# Side-chain substitutions in a minibinder against fowl aviadenovirus A ORF26

The target is ORF26 of Fowl aviadenovirus A, possibly a single domain of that protein.

Target sequence: MLPPIGCDRLPEFDVVCPRDWIGFQSKCYYFSESESNWSEAEKFCRQQEAELAVPRSEEEKEFLLRQCGTGTNWLGVTRKSKDGADWVDASYDDYVPWYEIRGGGDCVYLNGDRVTSAYCDTQKLFVCSCQDSYSYWLENK

Its site brings together an N-terminal loop (Asp8 to Arg19), Glu49, and a C-terminal helix with its tail (Ser133 to Lys141). The binder is a helical miniprotein of 94 residues.

Starting design: SEDEAAERLEEILESSPPEEVKDRVSPAELRFLERLSRGEASEELGERLREVIERVRERNVERAASSPDRRVLRAFLRFATALYERGRARLEAR

Structure prediction before any mutation:
């Protein structure tokens, strides 16, 4: 909602992302061109001040699946405990998916039209995400 | 004017501690950045801003856990850089 008449309004910007990152709904996403294991992918994302992507809505999940196409891409979701049914997100907070995660592995990835889990040492592409920088700046102080 | 907004933004970035930057940036400076992103601002002013951003980034490099105020500043610097680069790309496409 825009402020009332007489208020000096901040300009509105489309999602602003670094070169080679793709914007969607106030987030920026990096789709890797090289494969790595889950730990290496997670480290790469953190070095970019980002994290492995974690779907937070059906729209975001559909966007990610569309962008990844036929590739397999690590996500920032891991099994909370060995052989358990619970998951954690990239910040290790509890994550309760509204969709099915298949497979018995500890690390989660996008696979075509579904979300699957695999052994974390396997090589896959990956997706980093972060909040766009303008939204972050506005929301913090 | 565009010159005044650009100069004020440069002064804010050069002279302010990280925790003061957000409070000092006004819609006028943001409107300058908007024009910059469209390729509508002076190329000289854009290049000066880029140089200031680089100096400020170098002054605020963190090798350990960074403070919240420095992270907010880095977000602004990344935002401004992306807008500069967007404008450059648009000018080069002409």
């Amino acid at each position: 909602m825009l402020p009332p008449i007489g208020c000096d309004r901040l300009p509105e910007f489309d999602v602003v992302c670094p070169r080679d990152w793709i914007g969607f709904q106030s987030k920026c996403y990096y789709f890797s061109e090289s494969e790595s294991n889950w730990s290496e992918a997670e480290k790469f994302c953190r070095q970019q001040e980002a994290e492995l992507a974690v779907p937070r809505s059906e729209e975001e999940k559909e966007f990610l699946l569309r962008q990844c196409g036929t590739g397999t891409n690590w996500l920032g979701v891991t099994r909370k405990s060995k052989d358990g049914a619970d998951w954690v997100d990239a910040s290790y907070d509890d994550y309760v998916p509204w969709y099915e995660i298949r497979g018995g592995g500890d690390c989660v990835y996008l696979n075509g039209d579904r979300v699957t889990s695999a052994y974390c040492d396997t090589q896959k592409l990956f997706v980093c995400s972060c909040q766009d920088s303008y939204s972050y700046w506005l929301e913090n102080k | 004017s565009e010159d005044e907004a650009a100069e004020r933004l440069e002064e804010i970035l050069e002279s302010s501690p990280p925790e003061e930057v957000k409070d000092r940036v006004s819609p006028a400076e943001l409107r300058f950045l908007e024009r910059l992103s469209r390729g509508e601002a002076s190329e000289e002013l854009g290049e000066r801003l880029r140089e200031v951003i680089e100096r400020v980034r170098e002054r605020n490099v963190e090798r350990a856990a960074s403070s919240p105020d420095r992270r907010v500043l880095r977000a602004f610097l990344r935002f401004a850089t992306a807008l500069y680069e967007r404008g450059r790309a648009r000018l080069e496409a002409r």

All structures and binding outcomes here are computed, not measured. Each variant is built on the running best, initially the starting design, and compared with it. Substitutions are always in the binder.

## Helix 3 and the target's N-terminal loop

The first variant is P27G+R86Q. Pro27, in helix 3, rests against target Asp8 and Leu10, while Arg86, in helix 5, hydrogen-bonds to the backbone of target Val15. Per the model, binding relative to the running best moves downward. No reliable pose emerges. Glycine gives up proline's rigidity and glutamine lacks arginine's reach, so either could be responsible.

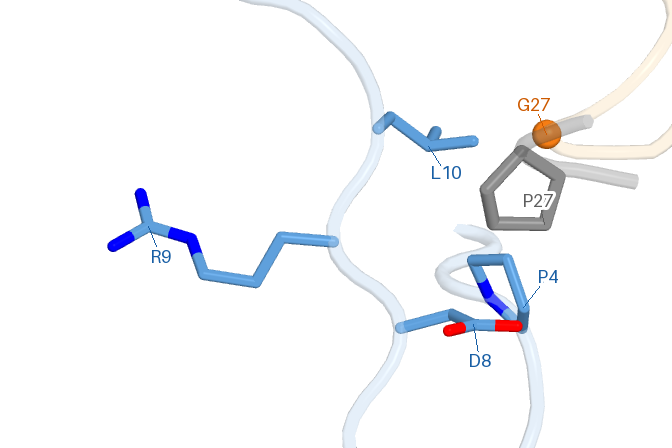
P27G with target Pro4, Asp8, Arg9 and Leu10; in close-ups the old side chain is gray, the new one orange and target residues blue. Each close-up shows one of several predicted models, with close polar atoms joined by dashes; the text counts only contacts that most of the models share.

R31P replaces a helix 3 arginine that grazes target Asp8, Arg9 and Pro11. What it produces is much weaker predicted binding. The binder cannot be placed with confidence, probably because proline, lacking a backbone NH, disrupts the helix.

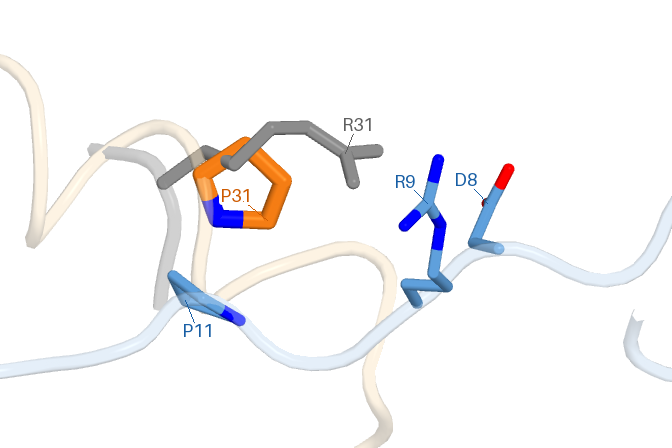
R31P with target Asp8, Arg9 and Pro11.

## Along helix 5

R71K alters a residue in marginal contact with target Tyr136. The modelled interface is plausibly as stable as before. Lysine keeps both the charge and the faint contact, and the running best is unchanged.

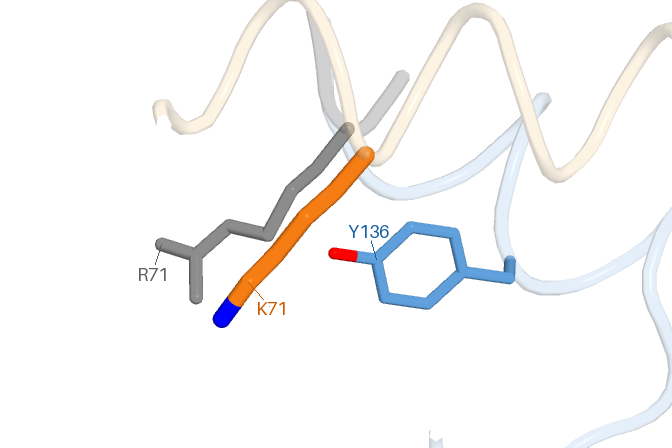
R71K with target Tyr136.

R71V+A82G changes the same arginine along with Ala82, which lightly brushes target Val16 and Cys17. Predicted binding moves downward. Val71 now sits against Tyr136, while Gly82 retains only a faint contact with Val16. Both new residues are poorer helix formers, which may outweigh the added packing.

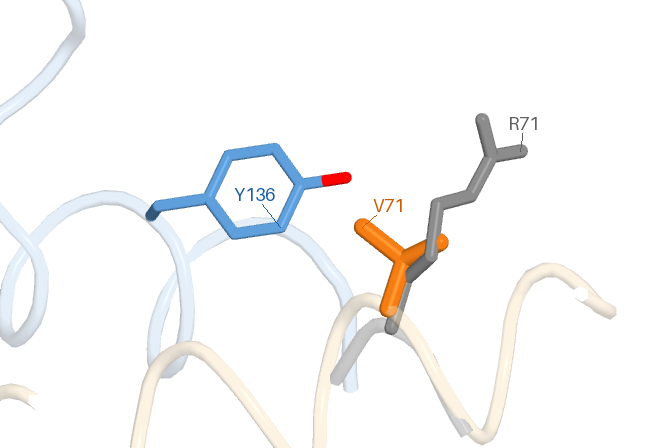
R71V with target Tyr136.

E85W replaces a glutamate that just reaches target Arg19. The result is essentially unaltered predicted binding. The indole lies against Arg19, but this contact may only offset the loss of a complementary charge, and it is not kept.

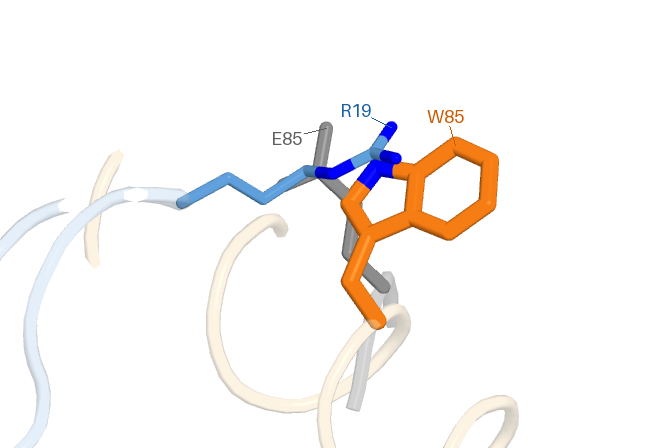
E85W with target Arg19.

## The aromatic patch and its flanks

P27F puts an aromatic ring in place of the proline beside target Asp8 and Leu10. The predicted interface is plausibly less stable. The pose is uncertain, as it was with glycine here, suggesting that proline's compact, constrained ring suits this spot.

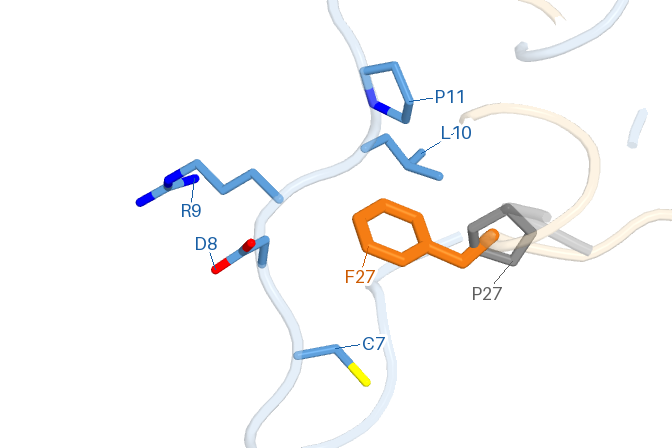
P27F with target Cys7, Asp8, Arg9, Leu10 and Pro11.

F76E changes the helix 5 phenylalanine that lies against target Trp137. Per the model, binding moves sharply downward. No dependable pose is found. A carboxylate is probably costly to bury against the indole and cannot replace the nonpolar contact.

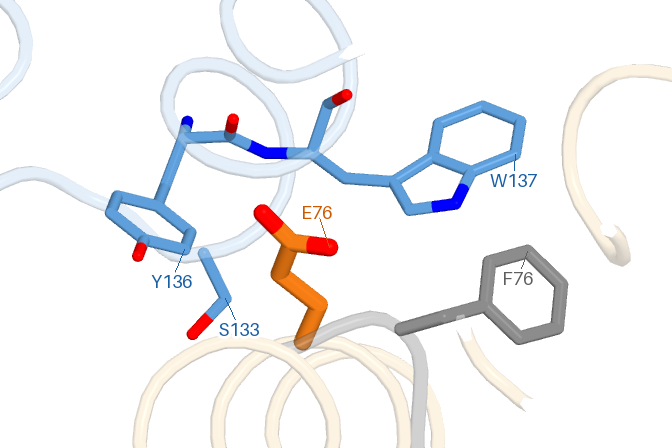
F76E, laid onto the earlier design's pose, with target Ser133, Tyr136 and Trp137.

F79W enlarges a helix 5 ring nestled among target Phe13, Val16, Ser133 and Tyr134. It produces weaker predicted binding. The complex is no longer confidently modelled, perhaps because this hollow between the target's loop and helix is too small for an indole.

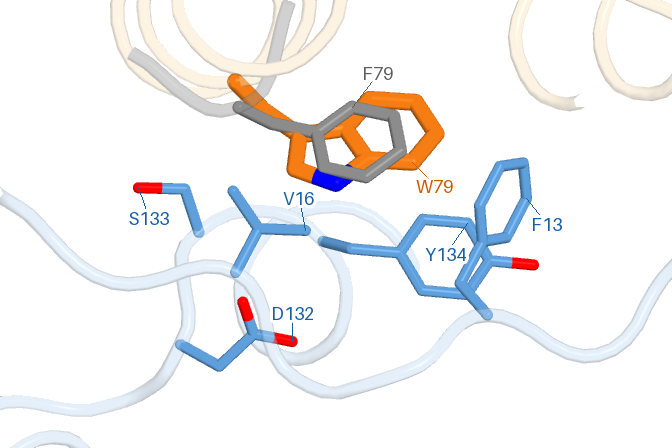
F79W with target Phe13, Val16, Asp132, Ser133 and Tyr134.

D69Q neutralizes a helix 5 aspartate that skims target Lys141. The modelled interface is plausibly as stable as before. Gln69 stays in slight contact, and binder Lys22 loses its packing against Lys141, so neither that packing nor the charge seems essential. Asp69 is retained.

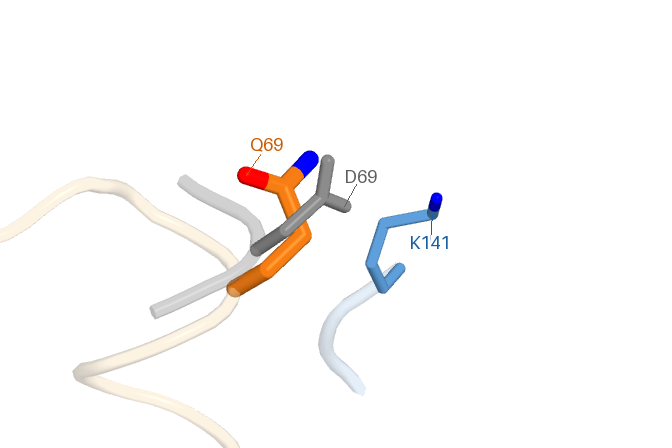
D69Q with target Lys141.

## Around target Phe13 and Val16

R86S shortens the side chain that hydrogen-bonds to the backbone of target Val15. Predicted binding moves downward. The model settles on no clear pose. Together with the earlier glutamine variant, this suggests that arginine's long reach to the backbone helps anchor helix 5.

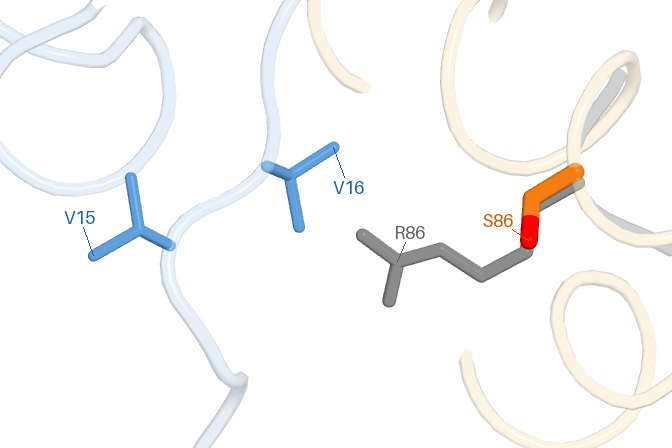
R86S with target Val15 and Val16.

L83M changes a helix 5 leucine in contact with target Phe13 and Val16. It produces tighter predicted binding and becomes the running best. Met83 keeps the Phe13 contact but not that with Val16, so the contacts do not explain the gain. An unbranched, flexible chain may simply fit the ring better.

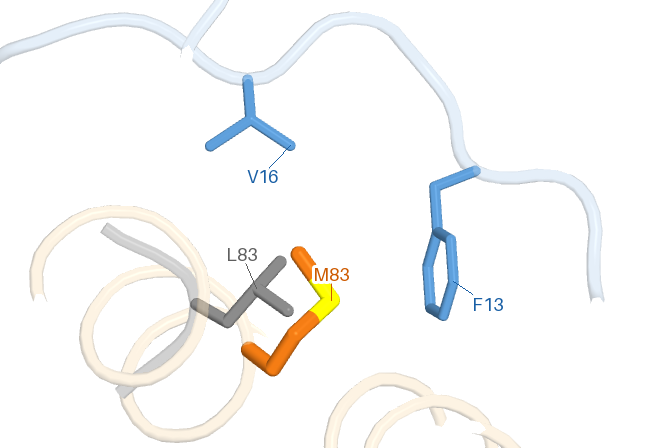
L83M with target Phe13 and Val16.

E51R+A82V alters Glu51 in helix 4, which has no persistent target contact, and Ala82, which grazes target Val16. The predicted interface is plausibly much more stable, and both substitutions are carried forward. Val82 now packs against Val16, while Arg51 remains out of steady contact. The added nonpolar packing is the more visible explanation, but the charge reversal may also contribute.

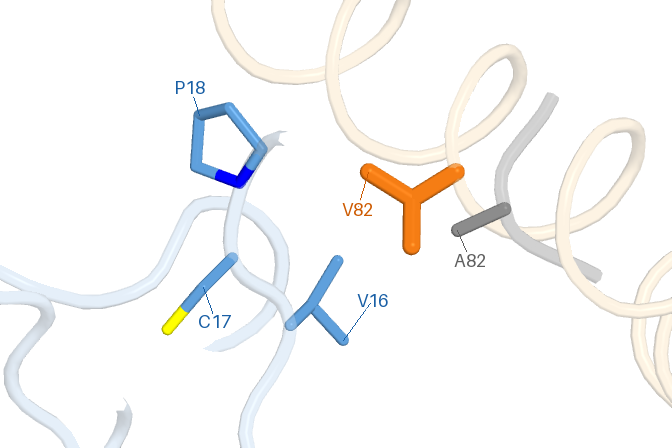
A82V with target Val16, Cys17 and Pro18.

## The target's C-terminal helix and adjoining loops

V25T+F76L changes loop residue Val25 and Phe76, both of which lie against target Trp137. Per the model, binding moves steeply downward. Both replacements still contact Trp137, and binder Ala75 now does too. Contact alone evidently does not suffice: a hydroxyl beside the indole, the loss of an aromatic partner, or both may be to blame.

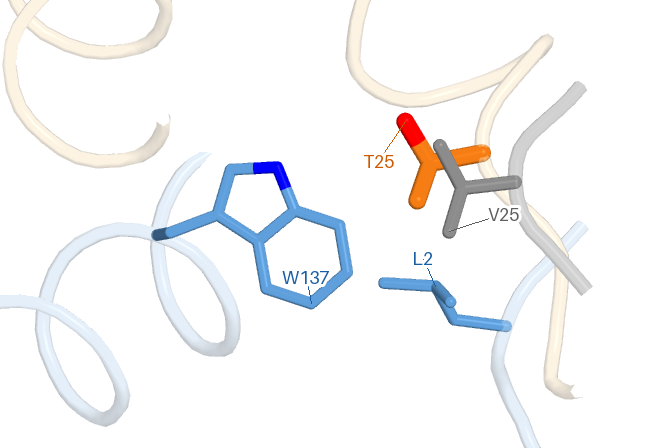
V25T with target Leu2 and Trp137.

E19V+F79Y alters Glu19 in helix 2, which makes no lasting target contact, and Phe79, held among target Phe13, Val16, Ser133 and Tyr134. The pair produces much weaker predicted binding. No trustworthy pose results. Tyrosine's hydroxyl may overfill the hollow, consistent with the tryptophan result, although valine could also destabilize helix 2.

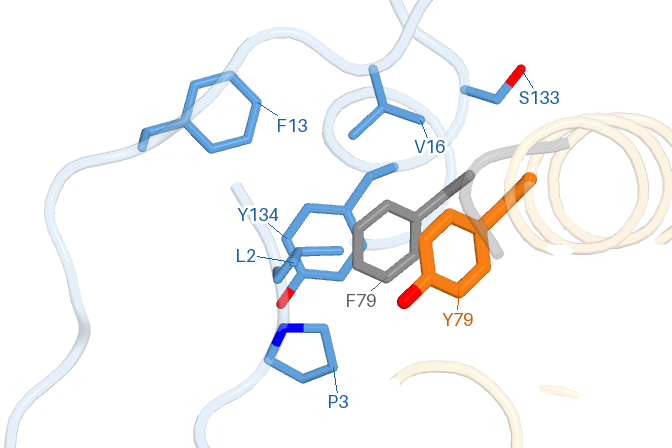
F79Y with target Leu2, Pro3, Phe13, Val16, Ser133 and Tyr134.

D23N+L33I changes Asp23 in helix 2, salt-bridged to target Lys141 in the running best, and Leu33 in helix 3, at the fringe of target Phe13. The modelled interface is plausibly less stable. Asn23 loses steady contact, while Ile33 remains marginal. Binder Arg78 and Val82 gain contacts with target Ser133 and Cys17, respectively, but a salt bridge from binder Glu85 to target Arg19 disappears. The lost charge pairs may account for the decline, as may isoleucine's branching within a helix.

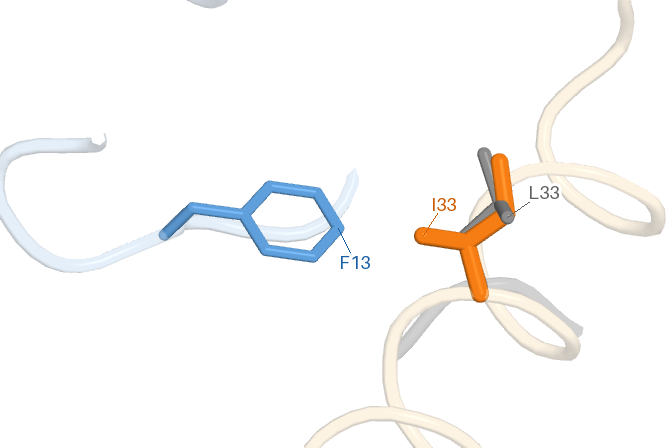
L33I with target Phe13.

A75L enlarges a helix 5 alanine that sits against target Tyr136. Predicted binding moves far downward. Leu75 nevertheless reaches target Tyr136, Trp137 and Asn140. Binder Arg71 gains a hydrogen bond to target Asn140, Val82 meets target Cys17, and Arg78 trades its salt bridge with target Glu49 for a hydrogen bond to the backbone of target Gln48. These rearrangements suggest that leucine displaces helices that alanine lets approach closely.

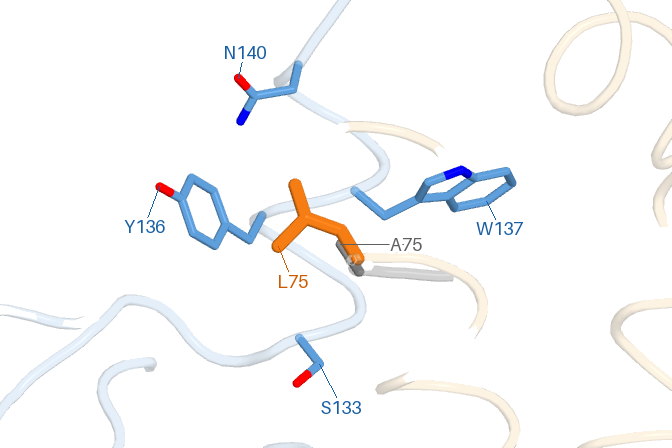
A75L with target Ser133, Tyr136, Trp137 and Asn140.

F76Y+V82A changes the residues lying against target Trp137 and Val16, respectively. It produces much weaker predicted binding. The binder's placement is uncertain. Tyrosine brings a polar group to a nonpolar contact and alanine presumably gives up the packing on Val16, but their effects cannot be separated.

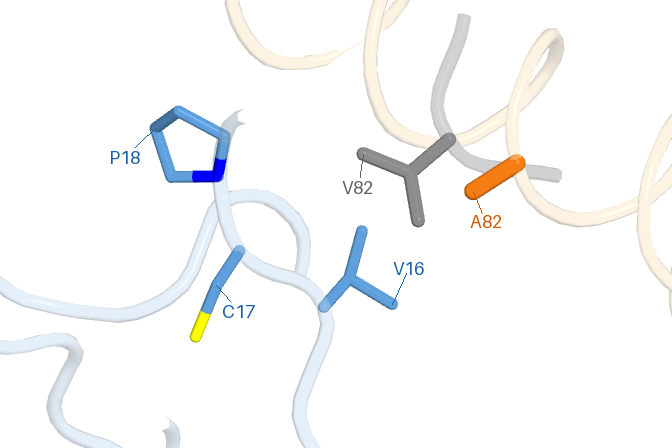
V82A with target Val16, Cys17 and Pro18.

## The margins of the interface

E19K reverses the charge of the helix 2 glutamate that lacks steady target contact. The predicted interface is plausibly as stable as before, and the substitution is not kept. Lys19 likewise finds no stable partner. This tolerance points toward F79Y as the liability in E19V+F79Y, though valine itself is not tested alone.

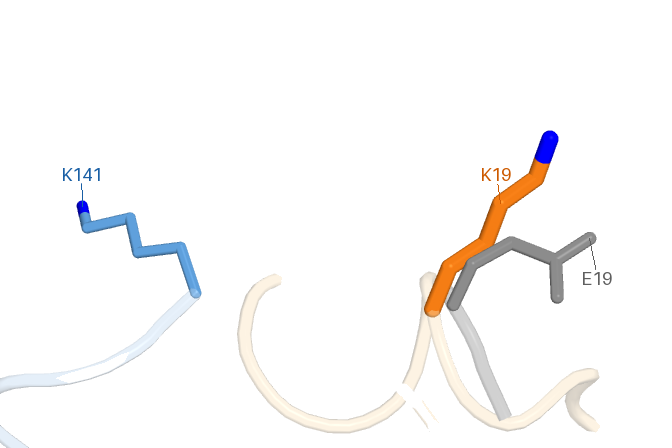
E19K with target Lys141.

E34L+R78N alters Glu34 in helix 3, which lies against target Phe13, and Arg78 in helix 5, salt-bridged to target Glu49. Per the model, binding moves upward, and this variant becomes the running best. Leu34 keeps the Phe13 contact, Asn78 only brushes target Ser133, and binder Ala75 gains contact with target Trp137. The Arg78 salt bridge is gone, as is that between binder Glu85 and target Arg19. Leucine is probably a better neighbor for the aromatic ring than a carboxylate, though neither substitution is isolated.

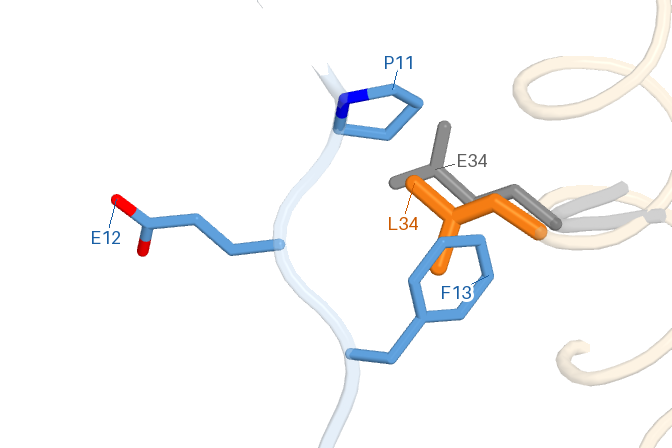
E34L with target Pro11, Glu12 and Phe13.

## The final complex

The best design overall carries E34L+E51R+R78N+A82V+L83M. Its interface is modelled with confidence, and its predicted binding is far better than that of the starting design.

Final design: SEDEAAERLEEILESSPPEEVKDRVSPAELRFLLRLSRGEASEELGERLRRVIERVRERNVERAASSPDRRVLRAFLNFATVMYERGRARLEAR

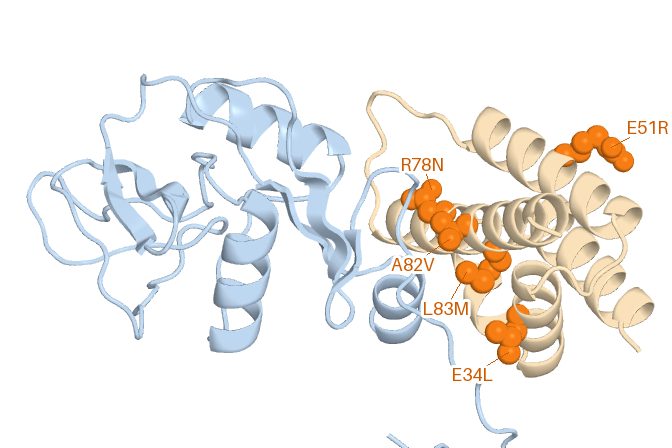
The whole final complex, with the target pale blue, the binder pale orange and side chains that differ from the start as orange spheres.

## What the target asks of a binder

The predictions favor a closely fitted nonpolar core. Binder Phe79 occupies the hollow formed by target Phe13, Val16, Ser133 and Tyr134, while Val25, Leu30 and Phe76 surround target Trp137. Position 75 is best left small, as alanine against target Tyr136 and Trp137. Medium-sized nonpolar side chains suit the target's Phe13 and Val16 surface: Leu34, Val82 and Met83, of which only Met83 shows its benefit in isolation.

At the edges, the predictions favor keeping Pro27 beside target Asp8 and the Arg86 hydrogen bond to the target Val15 backbone. In the final model, binder Lys22 also hydrogen-bonds to the backbone of target Trp137 and Leu138, Arg31 pairs with target Asp8, and Arg71 and Arg74 pair with target Glu49, which may explain why Arg78 can be spared. Binder positions 19, 69, 71 and 85 tolerate the single substitutions tried.

The predictions disfavor extra bulk at positions 75 and 79, proline at 31, a shorter side chain at 86, and replacement of Pro27 or Phe76, most clearly a negative charge at 76. Added contacts help little if they appear to disturb the fit of the core.